# Designing an antibody Fv against a Glossina DUF4777 domain-containing protein

Target, the DUF4777 domain-containing protein from Glossina: MPVKVSKQIKDVVMRSLKELREPASYAVIVNHIADKTGIHPEVITMWTPRALNTFIQHGFVEKIEDKYQLAQSGRDAQASSDRS

Starting Fv, with heavy (HC) and light (LC) chains each numbered sequentially: VH: QVQLVQSGAEVKKPGASVKVSCKASGYTSPNDFVSWVRQAPGQGIEWMGWILESLGLINYAQKVQGRVTMTTDRSTSTAYMDLRSLRSDDTAVYYCARLSRYYDSSTRKYKYMSVWGQGTTVTVSS VL: DVVMTQSPLSLPVTLGQPASISCRSSQSPPHSDGNTGFNWFQQRPGQSPRRLIYKVSTRDSGVPDRFSGSGSGTDFTLKISRVEAEDVGFYYCMQLGSDPDTFGGGTKVEIK

Predicted starting complex, target first:
């Protein structure tokens, strides 16, 4: 089986996007995950593009030029969660 | 500096198993990415699989799927690769490698390293 | 699987001259500003592989600055600005942006 885009990987990438709170380049996302997890950034690059593409295909994330951000539905969910 | 020391050469018959160890002398972390590759005589490098303990993730090359088990033991800082049902085309030098992040207190910065073991020759012959 | 095709297979070089090794992937790994999982390894005679470059263009610790990596899409290049005697050996490209990780077939660098 190829590298699974497991729930754990998806959660880590999604958490990074939520914590950054603004559009972020791929490099910024990778470095943020590396800082938070302690995992080598080269390893993070194995998964992050697939997770981001999956999120884009499902409408959770949008890519504008070279930056990624939560789509409107994801930003709405984050705003609701922040109030909790 | 981290060094990886692998177990010694092994001669096996077809159908047997081999367990190669890869002991780290120095700082290791469950966040380390441990990878195994092999190199058959006169050939290039072939990836076999990797393990990332902190996320509970393991991935094996399709060619060896079902015959290989990769584990780690944090108490001894040792990684293991167990290859079963050996065939003559499993004859190779097996290498472990670690990709890790460590904190350098003297510079107060995180640094990254890639370290390889010295290799373990496994010969499978009848 | 992503197939990595290196060229040339053998590269005779003159000391002090530049050398260039190409690697083409059968699929474009996820592209980025150098955060693509694309590595170059050196294997000197009788030694284990050593990583030179990761993320397309980032030199690993202790790698001399005469080594540089570049590329995007499906085409990647390792350059040695001035070949030294200790640079003899095999060079392999590797991608890990798509599972499974795959290596190129290798390029033998030798002094002519």
């Amino acid at each position: 089986m190829p590298v699974k885009v497991s729930k754990q990987i998806k959660d880590v990438v999604m958490r990074s996007l939520k914590e950054l709170r603004e559009p972020a380049s791929y490099a910024v996302i990778v470095n943020h995950i590396a800082d938070k997890t302690g995992i080598h950034p080269e390893v993070i690059t194995m998964w992050t593009p697939r997770a981001l593409n999956t999120f884009i295909q499902h409408g959770f994330v949008e890519k504008i030029e070279d930056k990624y951000q939560l789509a409107q539905s994801g930003r709405d969910a984050q705003a609701s969660s922040d109030r909790s | 500096q981290v060094q990886l020391v692998q177990s010694g050469a092994e001669v096996k018959k077809p159908g047997a198993s081999v367990k190669v160890s890869c002991k780290a002398s120095g700082y290791t972390s469950p966040n380390d990415f441990v990878s195994w590759v092999r190199q058959a005589p006169g050939q290039g490098i072939e990836w076999m699989g990797w393990i990332l303990e902190s996320l509970g993730l393991i991935n094996y090359a399709q060619k060896v799927q079902g015959r290989v088990t990769m584990t780690t033991d944090r108490s001894t800082s040792t990684a293991y690769m167990d290859l079963r049902s050996l065939r003559s085309d499993d004859t190779a030098v097996y290498y472990c490698a670690r990709l890790s992040r460590y904190y350098d207190s003297s510079t107060r910065k995180y640094k990254y390293m890639s370290v390889w073991g010295q290799g373990t020759t496994v010969t499978v012959s009848s | 699987d992503v197939v990595m095709t290196q060229s040339p297979l053998s590269l005779p070089v003159t000391l002090g001259q530049p050398a260039s090794i190409s690697c083409r992937s059968s699929q474009s790994p996820p592209h980025s500003d150098g955060n693509t999982g694309f590595n170059w390894f050196q294997q000197r005679p009788g030694q284990s592989p050593r990583r030179l470059i990761y993320k397309v263009s980032t030199r690993d610790s202790g790698v001399p600055d005469r080594f540089s990596g570049s590329g995007s899409g499906t085409d990647f290049t390792l350059k040695i600005s001035r070949v030294e005697a200790e640079d003899v050996g095999f060079y392999y490209c590797m991608q890990l942006g798509s599972d499974p990780d795959t290596f190129g077939g290798g390029t033998k660098v030798e002094i002519k």

Every structure and binding effect here comes from a prediction model's assessment of the interface, not from measurement.

## Around the target's H40 and E42

The first candidate pairs HC L99I with LC S98A. HC L99 rests against target H40, and LC S98 grazes target R50. Together the mutations yield a much looser predicted binder, with no reliable placement. Branching near the backbone may fit poorly beside H40, though the lost serine hydroxyl could also matter.

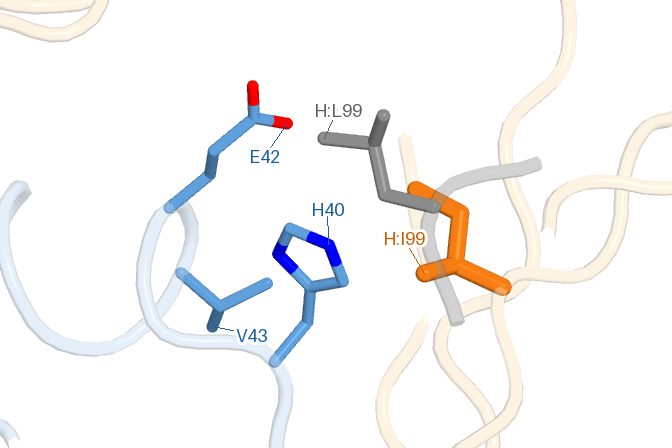
HC L99I near target H40, E42 and V43, with the old side chain gray, the new one orange and target residues blue. In every panel, a dashed line is a polar contact in that particular model; a bond that most other predictions lack is treated as absent in the text.

Next come HC R101H and LC N39R. HC R101 hydrogen-bonds to the target's A34 backbone and lies against its G38, while LC N39 hydrogen-bonds to target E42. Relative to the incumbent, still the starting Fv, the predicted interaction is weaker and the pose uncertain. Histidine lacks arginine's reach, and the new arginine may be too bulky despite complementing E42's charge.

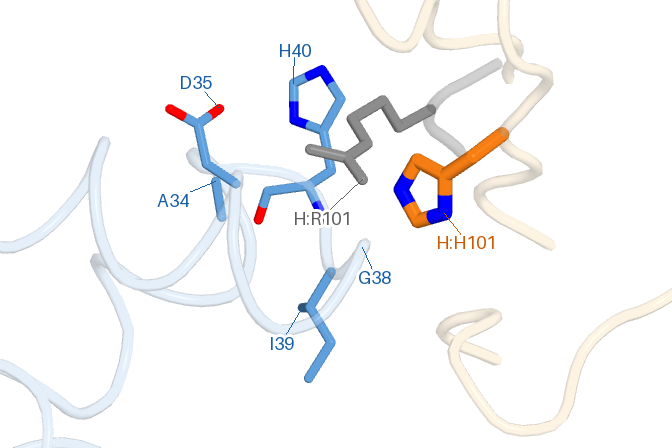
HC R101H beside target A34, D35 and G38 to H40.

HC L99Y revisits the leucine on target H40, alongside LC S32W, where serine skims target Y26. Swapped in, the pair boosts predicted binding and becomes the incumbent. HC Y99 covers target H40 and V43, and LC W32 meets target Y26 and P49. The added ring surface, from either or both, plausibly outweighs losing the HC R101 hydrogen bond and HC N31's contact with target G38.

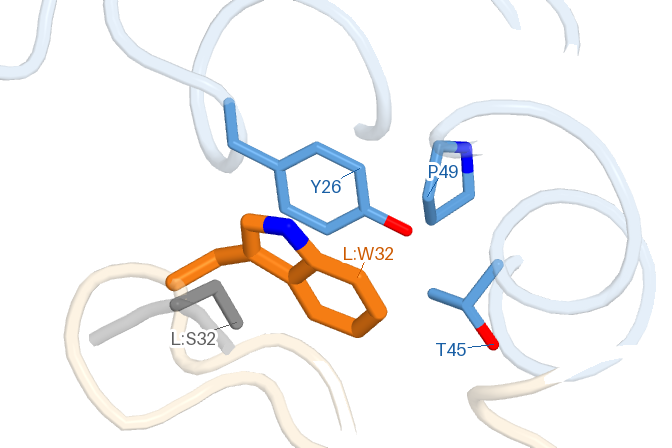
LC S32W with target Y26, T45 and P49.

HC Y112Q replaces a ring lying on target H40 and P41, and LC Y54F alters a framework residue brushing target E42. This yields a far looser predicted binder that the model cannot place with confidence. Losing either the flat packing surface or the hydroxyl near the acid could be responsible.

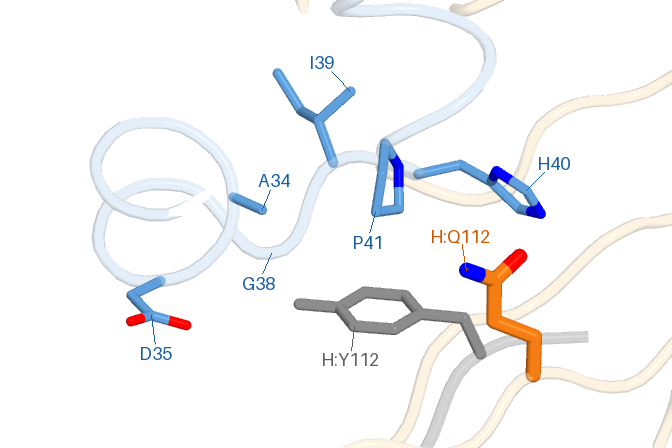
HC Y112Q near target A34, D35 and G38 to P41.

HC Y99F removes the hydroxyl from the ring on target H40 and V43, while LC Y54D changes the tyrosine bordering target E42. The predicted interaction is much weaker than the incumbent's, with no dependable pose. Aspartate may repel E42, so this does not establish that HC Y99 needs its hydroxyl.

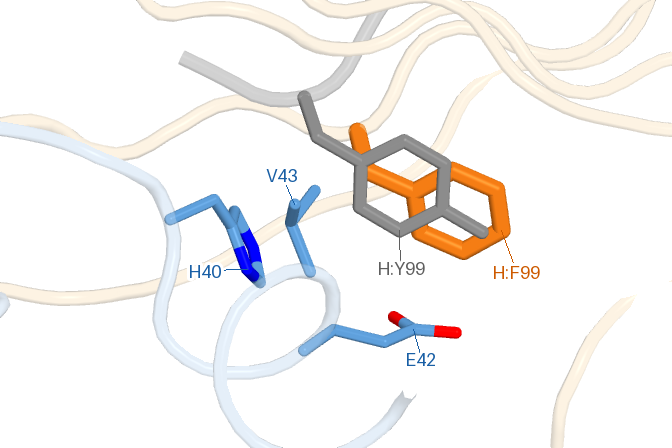
HC Y99F beside target H40, E42 and V43.

HC Y99N shrinks that same ring, accompanied by LC D33L at a residue just reaching target A27. These changes severely impair predicted binding and leave the docking unresolved. Asparagine probably cannot cover H40 and V43, but the leucine's share is unknown.

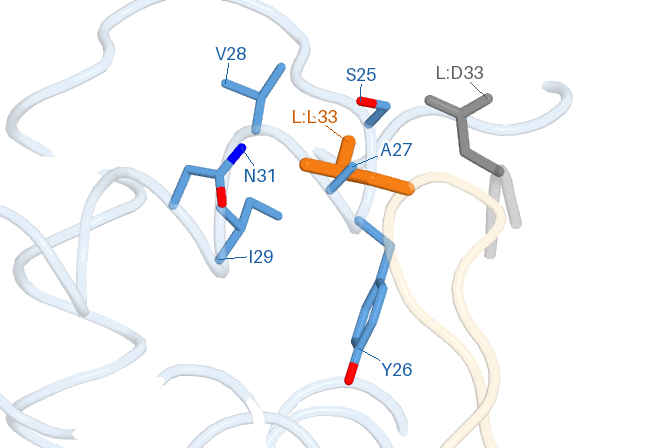
LC D33L laid onto the earlier design's pose, near target S25 to I29 and N31.

HC Y112L again replaces the ring on target H40 and P41, now with LC G37L, where glycine lightly meets target T45. The result is a much looser binder in the model, and the pose moves. HC L112 contacts target H40, E42 and V43, and LC L37 reaches target P49. However, HC N31 loses its hydrogen bond to the target's T37 backbone, HC Y99 leaves target H40, and HC W50 leaves target M46. The new packing seems to come at the cost of established contacts.

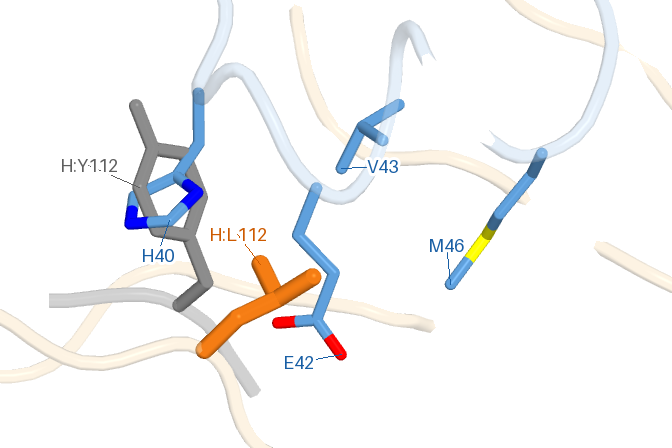
HC Y112L with the old binder laid onto the new pose, showing target H40, E42, V43 and M46.

## The target's N-terminus and central contact patch

LC G37D changes the glycine by target T45, and LC D101E lengthens a residue with no consistent target contact. Against the incumbent, the predicted interaction is far weaker, and no trustworthy pose emerges. As with the leucine, a side chain at LC 37 may crowd the interface or strain the loop, though neither candidate isolates it.

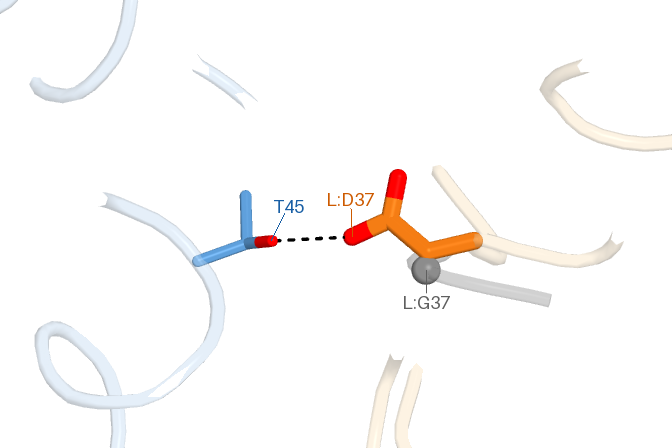
LC G37D beside target T45.

HC S54N and HC N59M alter CDR-H2 residues that graze target I39 and V3, respectively. Swapping them in sharply impairs predicted binding, leaving the placement uncertain. Such light starting contacts do not explain the drop.

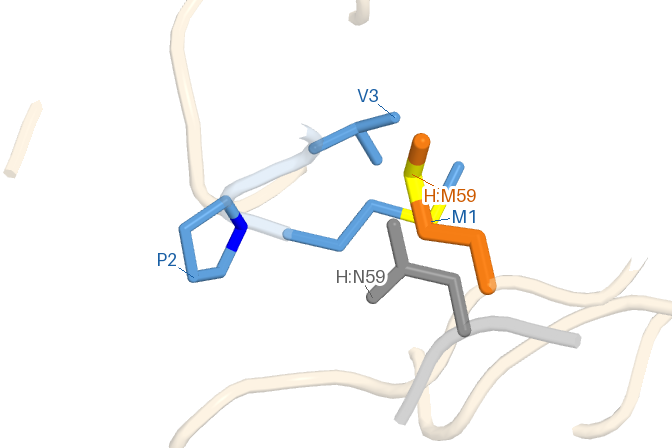
HC N59M laid onto the earlier design's pose, near target M1, P2 and V3.

HC Y112S strips the ring from target H40 and P41, while LC D33E extends the acid bordering target A27. They yield a looser predicted binder in a shifted pose. HC S112 hydrogen-bonds to target H40, and LC E33 touches target A27 and hydrogen-bonds to target N31. Meanwhile HC Y99, F33 and L52 lose target H40, M46 and W47, respectively. The added hydrogen bonds apparently do not repay the lost packing.

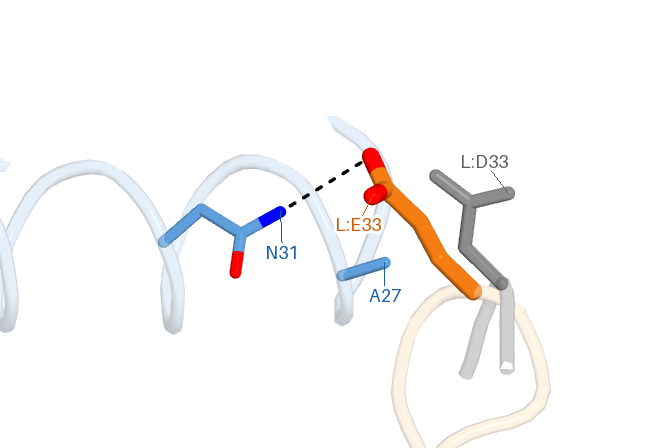
LC D33E with the old binder laid onto the new pose, showing target A27 and N31.

HC W50I, on its own, replaces a tryptophan pressed against target M46. It makes the predicted interaction much weaker than the incumbent's, with no credible docking. Isoleucine is also hydrophobic, so the indole's breadth and shape are probably what this patch needs.

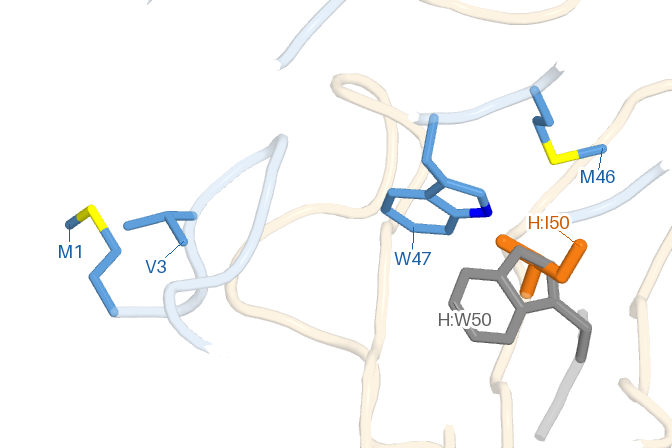
HC W50I near target M1, V3, M46 and W47.

## CDR-H3 and CDR-L3 along the H40 to M46 stretch

HC M113E changes a methionine at the fringe of target H40. This single mutation boosts predicted binding and joins the incumbent. The glutamate still only skims H40, and LC N39 loses its hydrogen bond to target E42, so the contacts do not explain the gain. An acid near histidine might help electrostatically, but that is conjecture.

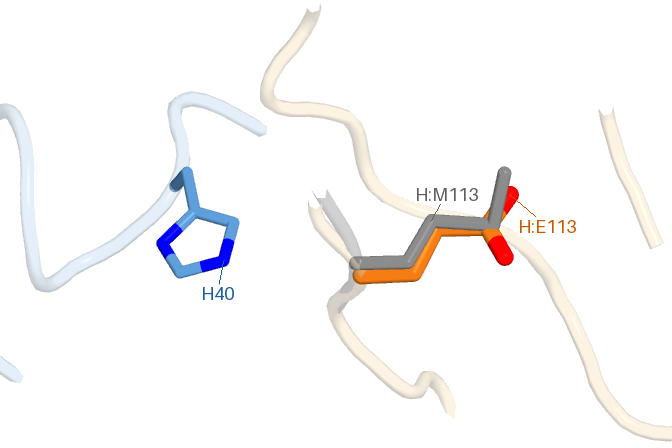
HC M113E beside target H40.

The following candidate combines LC L96M and LC D101S. The leucine sits on target E42 and M46, and the aspartate now brushes M46. The pair yields a tighter predicted binder, and both are carried forward. LC M96 lies on target V43 and M46, while LC S101 makes no lasting contact. Flexible methionine may suit these nonpolar neighbours, or removing a charge near M46 may help.

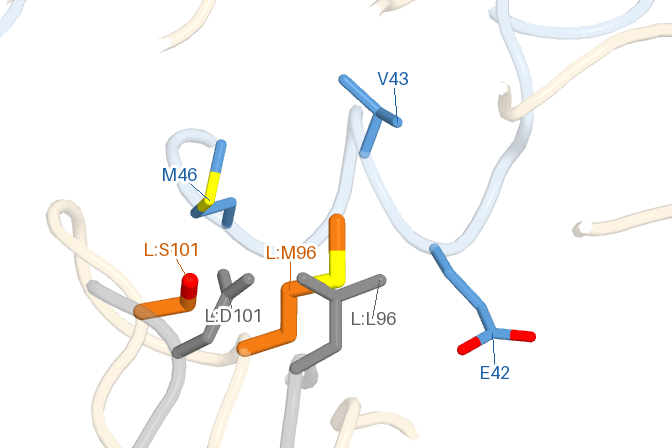
LC L96M and LC D101S with target E42, V43 and M46.

LC G97L adds a side chain where glycine grazes target T45 and M46. The predicted interaction is neither clearly stronger nor weaker, so the incumbent stays. Leucine makes the same light contacts, suggesting that it buries little. Elsewhere, LC H31 gains target Y26 and Y68, and LC D33 gains target A27, without evident benefit.

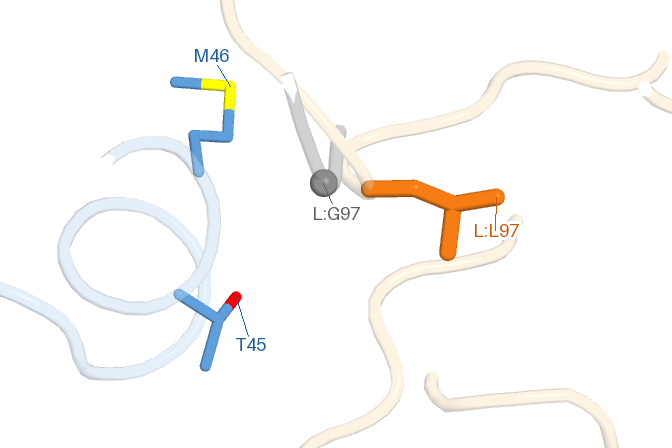
LC G97L near target T45 and M46.

## The target's T37 to I39 turn

HC N31L replaces an asparagine that hydrogen-bonds to the target's T37 backbone and again touches its G38. With it comes LC P100I, at a proline skimming target V3. The changes greatly impair predicted binding. Neither new residue holds a target contact, LC M96 loses target V43, and LC D99 loses target W47. Leucine cannot make the side-chain hydrogen bond, a likely cost, and removing proline may also loosen CDR-L3.

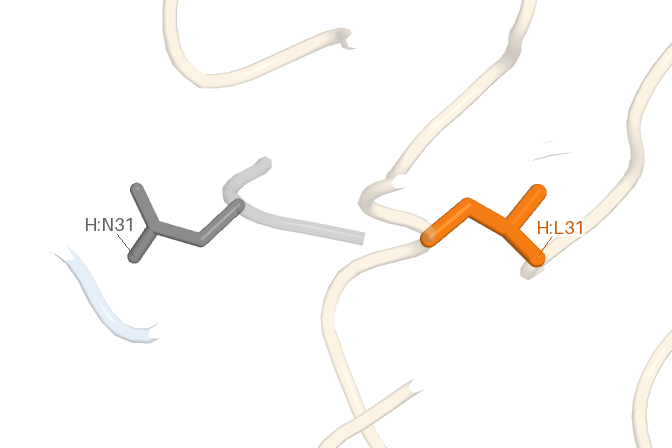
HC N31L with the old binder laid onto the new pose and no target residue close enough to draw.

HC S54R and LC P30R put arginines where serine brushes target I39 and proline rests on target P49. They yield a far looser predicted binder with no settled pose. Long, charged side chains are plausibly poor partners for these nonpolar spots.

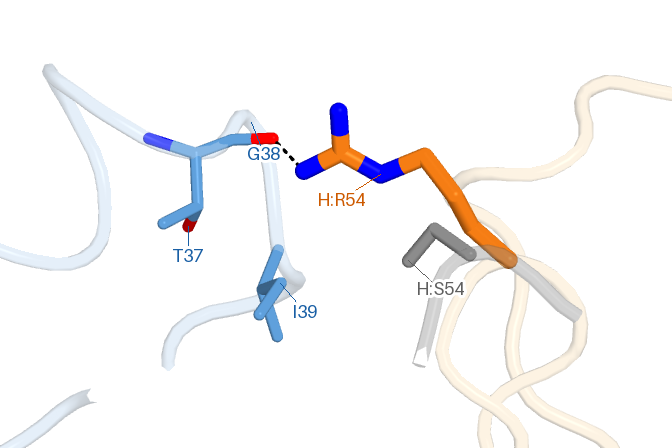
HC S54R near target T37, G38 and I39.

HC L55T and HC R101N shorten residues lying on target I39 and G38, respectively. Relative to the incumbent, the predicted interaction is much weaker, and the model cannot orient the Fv reliably. Either shorter side chain may leave the turn poorly covered.

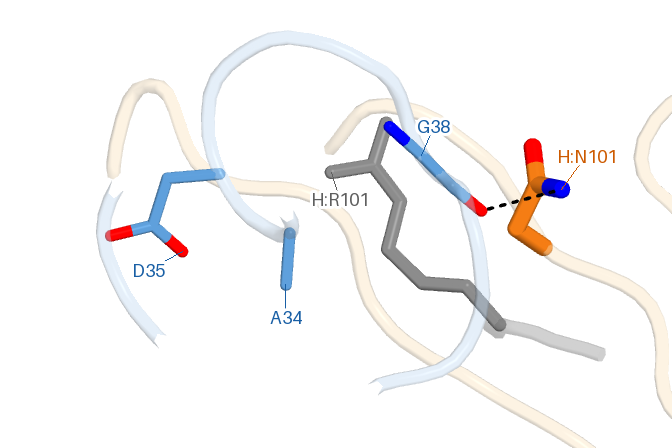
HC R101N near target A34, D35 and G38.

## What the target wants

The best design carries HC L99Y and M113E with LC S32W, L96M and D101S. It has a confidently modelled interface and is predicted to bind far better than the start.

Final sequence: VH: QVQLVQSGAEVKKPGASVKVSCKASGYTSPNDFVSWVRQAPGQGIEWMGWILESLGLINYAQKVQGRVTMTTDRSTSTAYMDLRSLRSDDTAVYYCARYSRYYDSSTRKYKYESVWGQGTTVTVSS VL: DVVMTQSPLSLPVTLGQPASISCRSSQSPPHWDGNTGFNWFQQRPGQSPRRLIYKVSTRDSGVPDRFSGSGSGTDFTLKISRVEAEDVGFYYCMQMGSDPSTFGGGTKVEIK

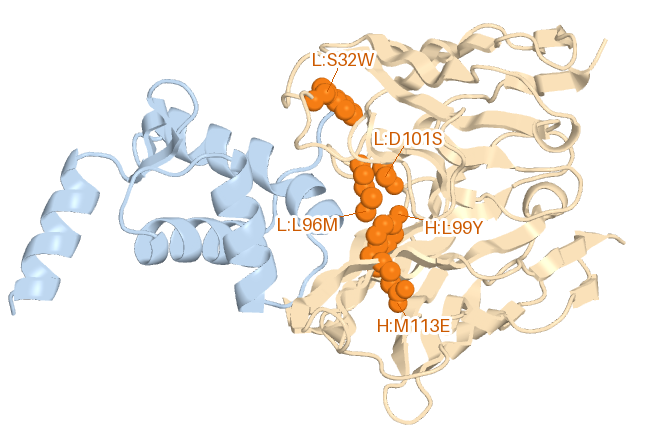
The final complex, with the target pale blue, the binder pale orange and side chains that differ from the start as orange spheres.

The predictions favor broad aromatic packing: HC Y99 and Y112 around target H40, P41 and V43, and HC F33 and W50 on the M46 and W47 patch. Nonpolar side chains complete the cover, with HC L52, L55 and L57 on target I39, W47 and I9, LC M96 on target V43 and M46, and LC P30 on target P49. LC W32 is retained but is not among the final model's main contacts.

The favored polar contacts are HC N31 to the target's T37 backbone, LC S98 to target R50, and a salt bridge from LC R51 to target E42, with LC Y54 alongside. The models also prefer glutamate at HC 113 and keep the long HC R101 against target G38.

They disfavor shrinking HC W50, and candidates that remove the rings at HC 99 or 112, add a side chain at LC 37, enlarge HC S54, or put an acid at LC 54. Only HC W50I among these is tested alone, so the other warnings are less certain.